# A minibinder against an Actinoplanes ArsR/SmtB family transcription factor

The binder covered a largely helical surface of its target, an ArsR/SmtB family transcription factor from Actinoplanes, where a hydrophobic patch adjoined charged and polar side chains. All structures and changes in binding described here were computed rather than measured.

Target sequence: MPAARTRPVNPADCAADPAGPPLARIDAEQLARLFKALSDPTRLQILSVIEASATGEACVCDLTEPFNMTQPAISHHLRTLVDAGLLNRDKRGSWAWYSLVPDRVAFVRDLLPGSASQRAAA

Starting binder sequence: SREAIRELREVVRKEREETEALAQSPEMDAFFAELAKQMGDEPAVKRLKSAVKSVLRRQANEYYQVEKALEALE

Helix 1 of the 74-residue binder ran along target T70, A73, H76 and R43. Helix 2 rested on target L31 and F35, and helix 3 spanned the target from L23 to K36. Each variant was made from, and compared with, the best design so far, termed the baseline.

## 1. Y63D

As a result of Y63D, in helix 3, predicted affinity rose sharply. The tyrosine had lain against target K36 and hydrogen-bonded to it, whereas the aspartate formed a salt bridge, probably a better match for the positive lysine. Helix 1 contacts also shifted, with binder E15 gaining a hydrogen bond to target H76. This variant became the baseline.

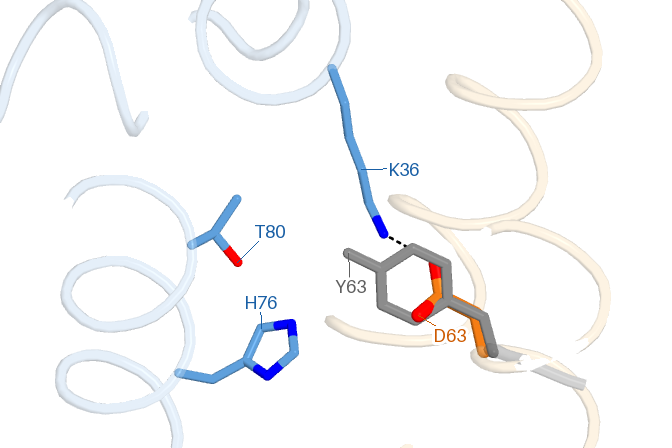
Y63D, with the old side chain in gray, the new one in orange and target K36, H76 and T80 in blue. Each close-up shows one of several predicted models, with close polar atoms joined by dashes; the text follows the consensus of the predictions, so the two can differ.

## 2. E7K

The binder with E7K, in helix 1, was expected to bind far less avidly than the baseline. The glutamate had hydrogen-bonded to the backbone of target T70 and nestled against T70 and A73, while the lysine only grazed T70. A lysine side chain cannot accept a hydrogen bond, which may explain the loss. E7 was retained.

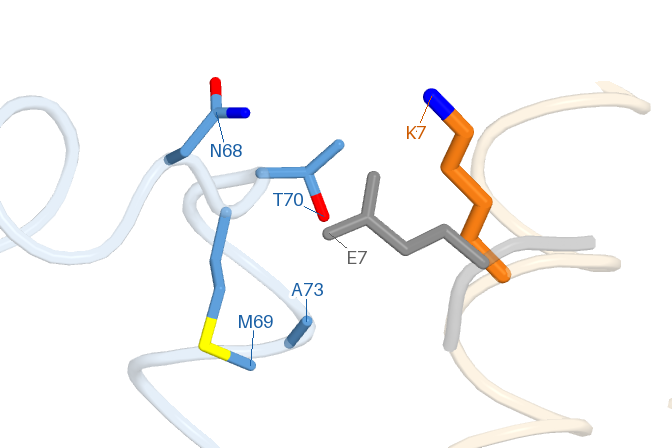
E7K beside target N68, M69, T70 and A73.

## 3. L8V

The computed verdict on L8V, in helix 1, was essentially unchanged binding. Leucine had touched target P72 and H76, and the shorter valine touched P72 and A73. The reach of leucine thus seemed dispensable, although the mutation was not adopted.

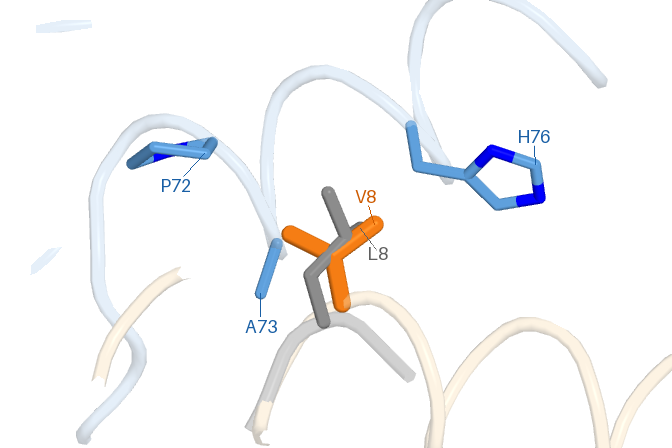
L8V with target P72, A73 and H76.

## 4. E15K

Carrying E15K, the modelled complex appeared far less stable than the baseline. This helix 1 glutamate had formed salt bridges with target K36 and R43 and hydrogen bonds with H76 and T80. With lysine, the binder could not be placed reliably, plausibly because a positive charge now faced basic target residues. The variant was discarded.

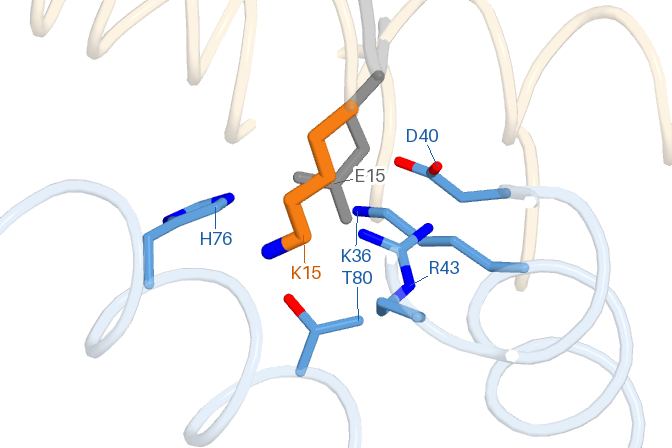
E15K laid onto the baseline pose, with target K36, D40, R43, H76 and T80.

## 5. E15P+Q59R

For E15P+Q59R, the prediction was greatly reduced binding, and neither mutation was kept. No dependable binding geometry emerged. Proline removed the carboxylate that had paired with target K36 and R43, and it may have distorted helix 1. Binder Q59, in helix 3, had only brushed target E29, A32, R33 and K36, but the effect of arginine there could not be separated.

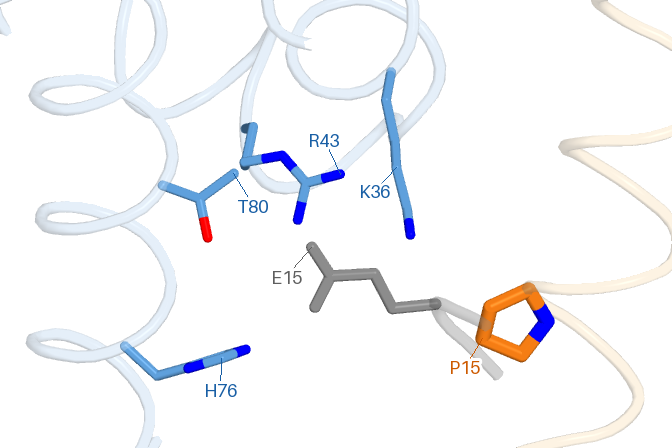
E15P near target K36, R43, H76 and T80.

## 6. A44L+D63R

As a result of A44L+D63R, both in helix 3, much predicted affinity was lost, and the binder's placement became uncertain. Binder A44 had sat against target L23, where leucine might be crowded. D63R replaced the acidic partner of target K36 with a like charge. Either mutation could have been responsible, and the baseline stood.

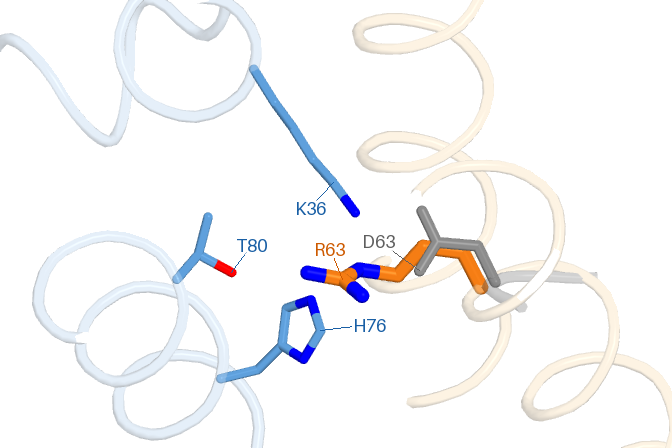
D63R laid onto the baseline pose, with target K36, H76 and T80.

## 7. E15Y

The binder with E15Y was predicted to bind far less avidly than the baseline and was set aside. Its orientation on the target could not be established. Tyrosine can form hydrogen bonds, but it is bulky and uncharged, so it presumably could not replace the salt bridges to target K36 and R43.

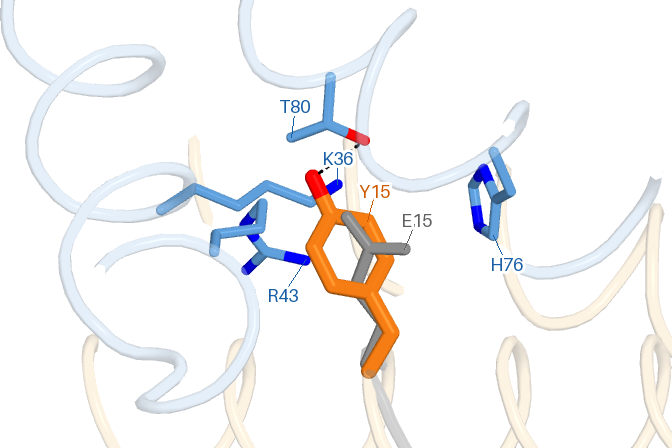
E15Y among target K36, R43, H76 and T80.

## 8. F31T

The computed verdict on F31T, in helix 2, was reduced binding. Phenylalanine had contacted target F35, L111 and L112, and threonine still reached F35 and L112, along with P113. The small, polar side chain probably covered this hydrophobic patch less well. F31 was retained.

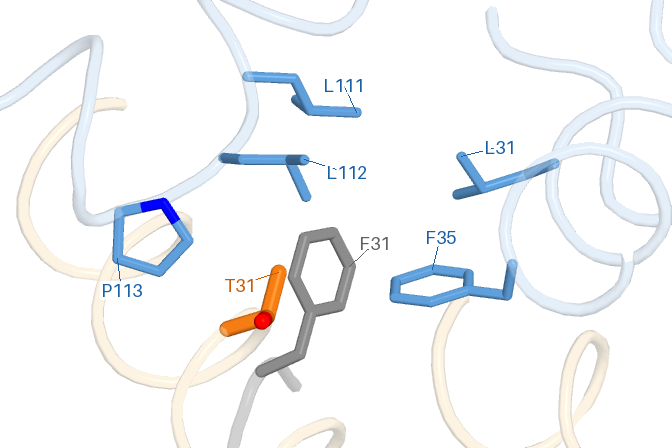
F31T with target L31, F35, L111, L112 and P113.

## 9. E15D

Carrying E15D, the modelled complex appeared more stable than the baseline, and the mutation was carried forward. Aspartate kept the salt bridge to target R43 and the hydrogen bond to H76, but lost the links to K36 and T80 and lay near the like-charged target D40. Binder E18 also came to rest against D40. These contacts did not explain the gain, although a shorter side chain may give up less freedom on binding.

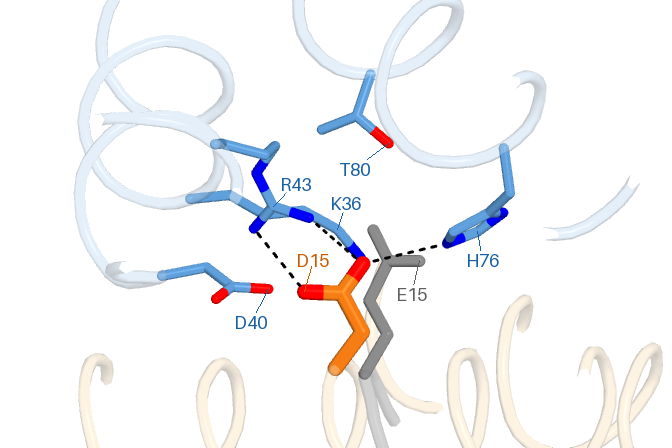
E15D with target K36, D40, R43, H76 and T80.

## 10. L8N+D15N

For L8N+D15N, both in helix 1, the prediction was much weaker binding. No trustworthy model of the complex resulted, and the pair was dropped. L8N put a polar amide where leucine had met target P72 and H76, while D15N removed the charge that had paired with target R43. A need for an acid at position 15 would fit this result, but the variant did not isolate it.

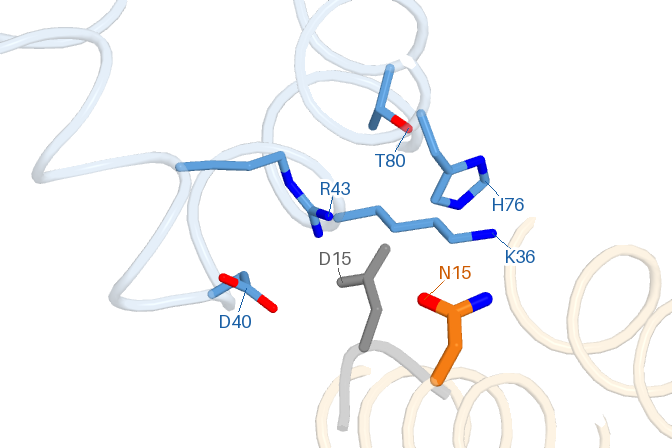
D15N near target K36, D40, R43, H76 and T80.

## 11. V52I

As a result of V52I, in helix 3, predicted affinity fell, and valine was kept. Both side chains lay against target A28, L31, A32 and F35, so the contacts offered no explanation. The site may already have been filled by valine, leaving little room for an extra methylene group.

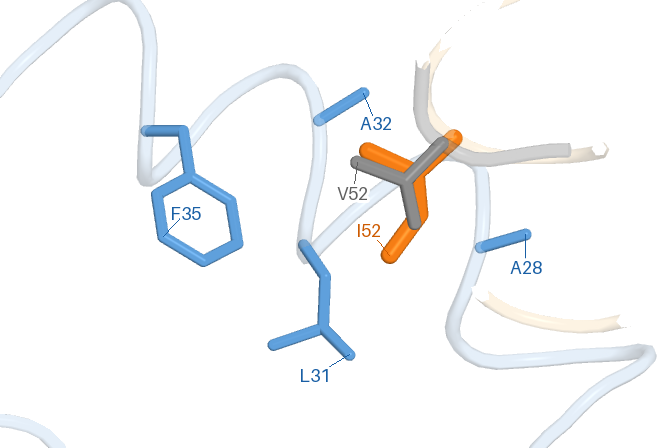
V52I among target A28, L31, A32 and F35.

## 12. L8A+V55S

The binder with L8A+V55S was expected to bind more avidly than the baseline, which it replaced. In helix 1, alanine touched target P72 and A73 rather than P72 and H76. In helix 3, serine traded valine's packing against target E29 and A32 for a hydrogen bond to E29. Binder A4 also reached target P72, and binder Q59 gained a hydrogen bond to target R33. Smaller side chains may have let the helices settle more closely, but neither mutation could be credited alone.

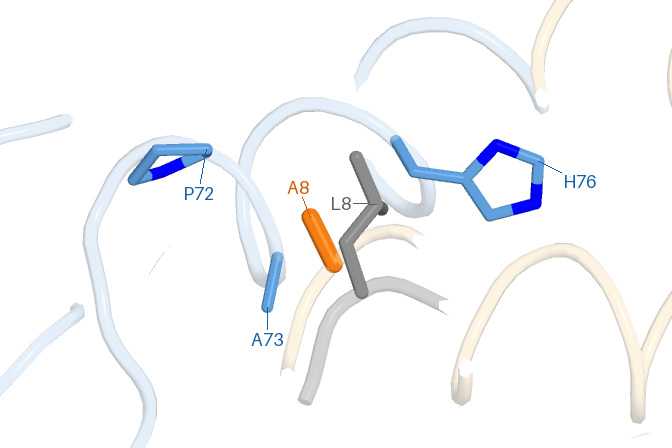
L8A beside target P72, A73 and H76.

## 13. R58L

The computed verdict on R58L, in helix 3, was about the same binding. Leucine gave up arginine's salt bridge to target E29 and found no lasting contact. The hydrogen bonds from binder S55 to target E29 and from binder Q59 to target R33 also disappeared, suggesting that these polar links added little overall. The baseline was unchanged.

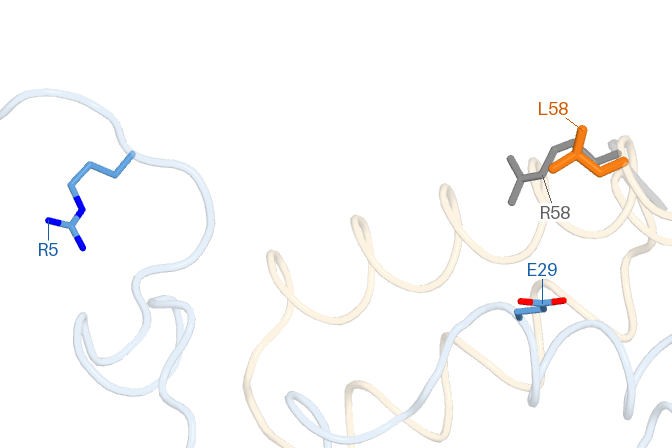
R58L with target R5 and E29.

## 14. F31L

Carrying F31L, the modelled complex appeared about as stable as the baseline. Leucine leaned on target F35, as phenylalanine had. Taken with F31T, this suggested that the position favored hydrophobic bulk but did not need an aromatic ring. The mutation was not taken forward.

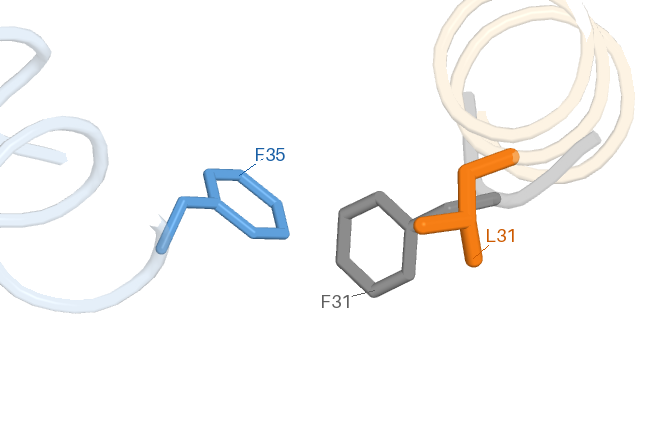
F31L beside target F35.

## 15. D15E

For D15E, the prediction was weaker binding, and aspartate stayed. In this baseline, aspartate formed salt bridges with both target K36 and R43 and a hydrogen bond with H76. Glutamate kept these, adding packing and a hydrogen bond to target T80. However, binder E7 lost a hydrogen bond to target T70, and binder A8 lost contact with target A73. The longer acid may have displaced helix 1, and the preference agreed with variant 9.

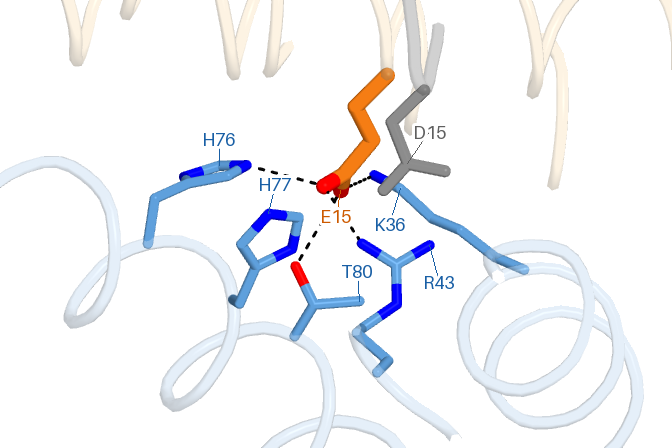
D15E with target K36, R43, H76, H77 and T80.

## 16. R58Y

As a result of R58Y, predicted affinity was neither appreciably gained nor lost. Tyrosine made no persistent contact, and target E29 lost both its salt bridge to this position and its hydrogen bond to binder S55. As with R58L, the charge pair seemed dispensable, perhaps because water competes well for it. R58 remained.

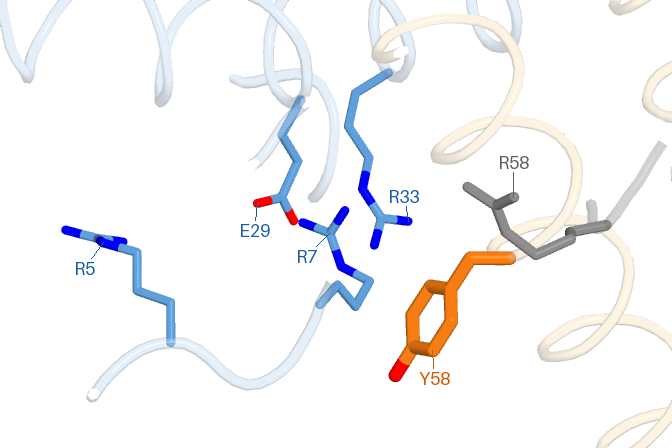
R58Y near target R5, R7, E29 and R33.

## 17. V12I+A44G

The binder with V12I+A44G was expected to bind about as avidly as the baseline. In helix 1, isoleucine preserved valine's contact with target H76. In helix 3, glycine scarcely reached target L23, against which alanine had rested. Both mutations may have been neutral, or their effects may have cancelled, and neither was kept.

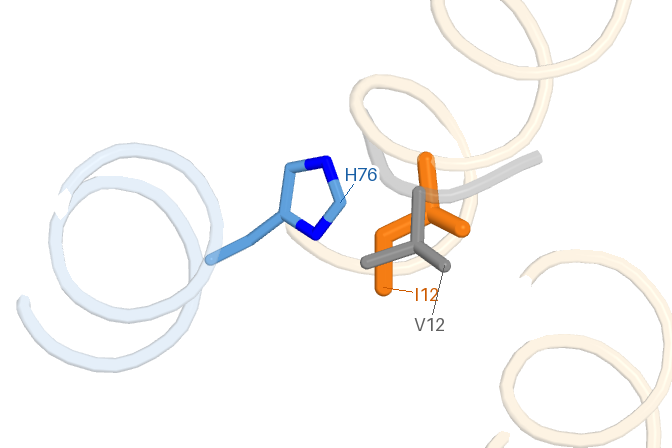
V12I beside target H76.

## 18. S55A

The computed verdict on S55A, in helix 3, was essentially unchanged binding, and serine was retained. Alanine touched target E29 without a hydrogen bond, and binder Q59 lost its hydrogen bond to target R33. The gain in variant 12 therefore probably came from L8A, the removal of V55 or both, rather than from the serine hydroxyl.

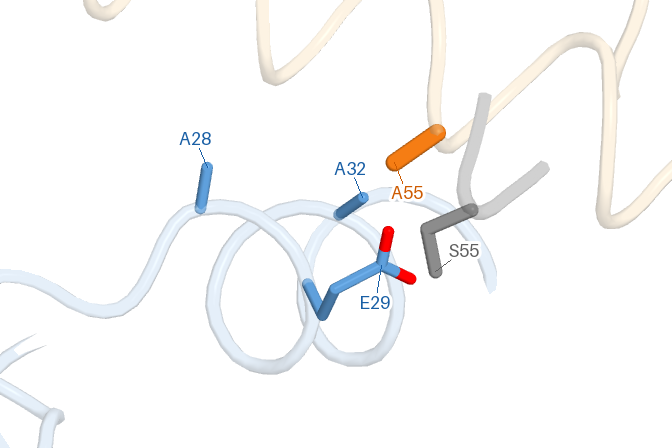
S55A with target A28, E29 and A32.

## Final design and target preferences

The best design was variant 12, which carried L8A+E15D+V55S+Y63D and was predicted to bind far better than the starting binder.

Final binder sequence: SREAIREAREVVRKDREETEALAQSPEMDAFFAELAKQMGDEPAVKRLKSAVKSSLRRQANEDYQVEKALEALE

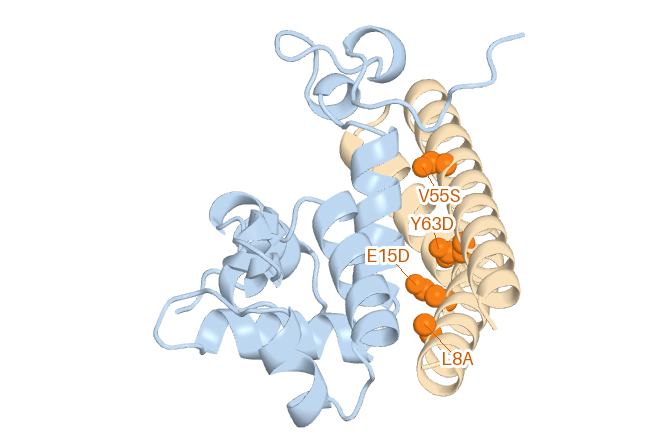
The final complex, with the target in pale blue, the binder in pale orange and the side chains that differ from the start as orange spheres.

The predictions favored acids facing the target's basic K36 and R43: aspartate over tyrosine at binder position 63, and aspartate over glutamate at position 15. Every variant lacking an acid at position 15 fared far worse. Glutamate at position 7, beside the target's T70 loop, was strongly preferred to lysine.

On the hydrophobic patch around target F35, the predictions favored phenylalanine or leucine at binder position 31 and valine at position 52. Binder L22, M28, F32 and L48 also lined this region but were not varied. Small residues at positions 8 and 55 were favored as a pair, while position 58 tolerated the loss of its salt bridge. The models argued against lysine at positions 7 and 15, a small polar residue at position 31 and added bulk at position 52.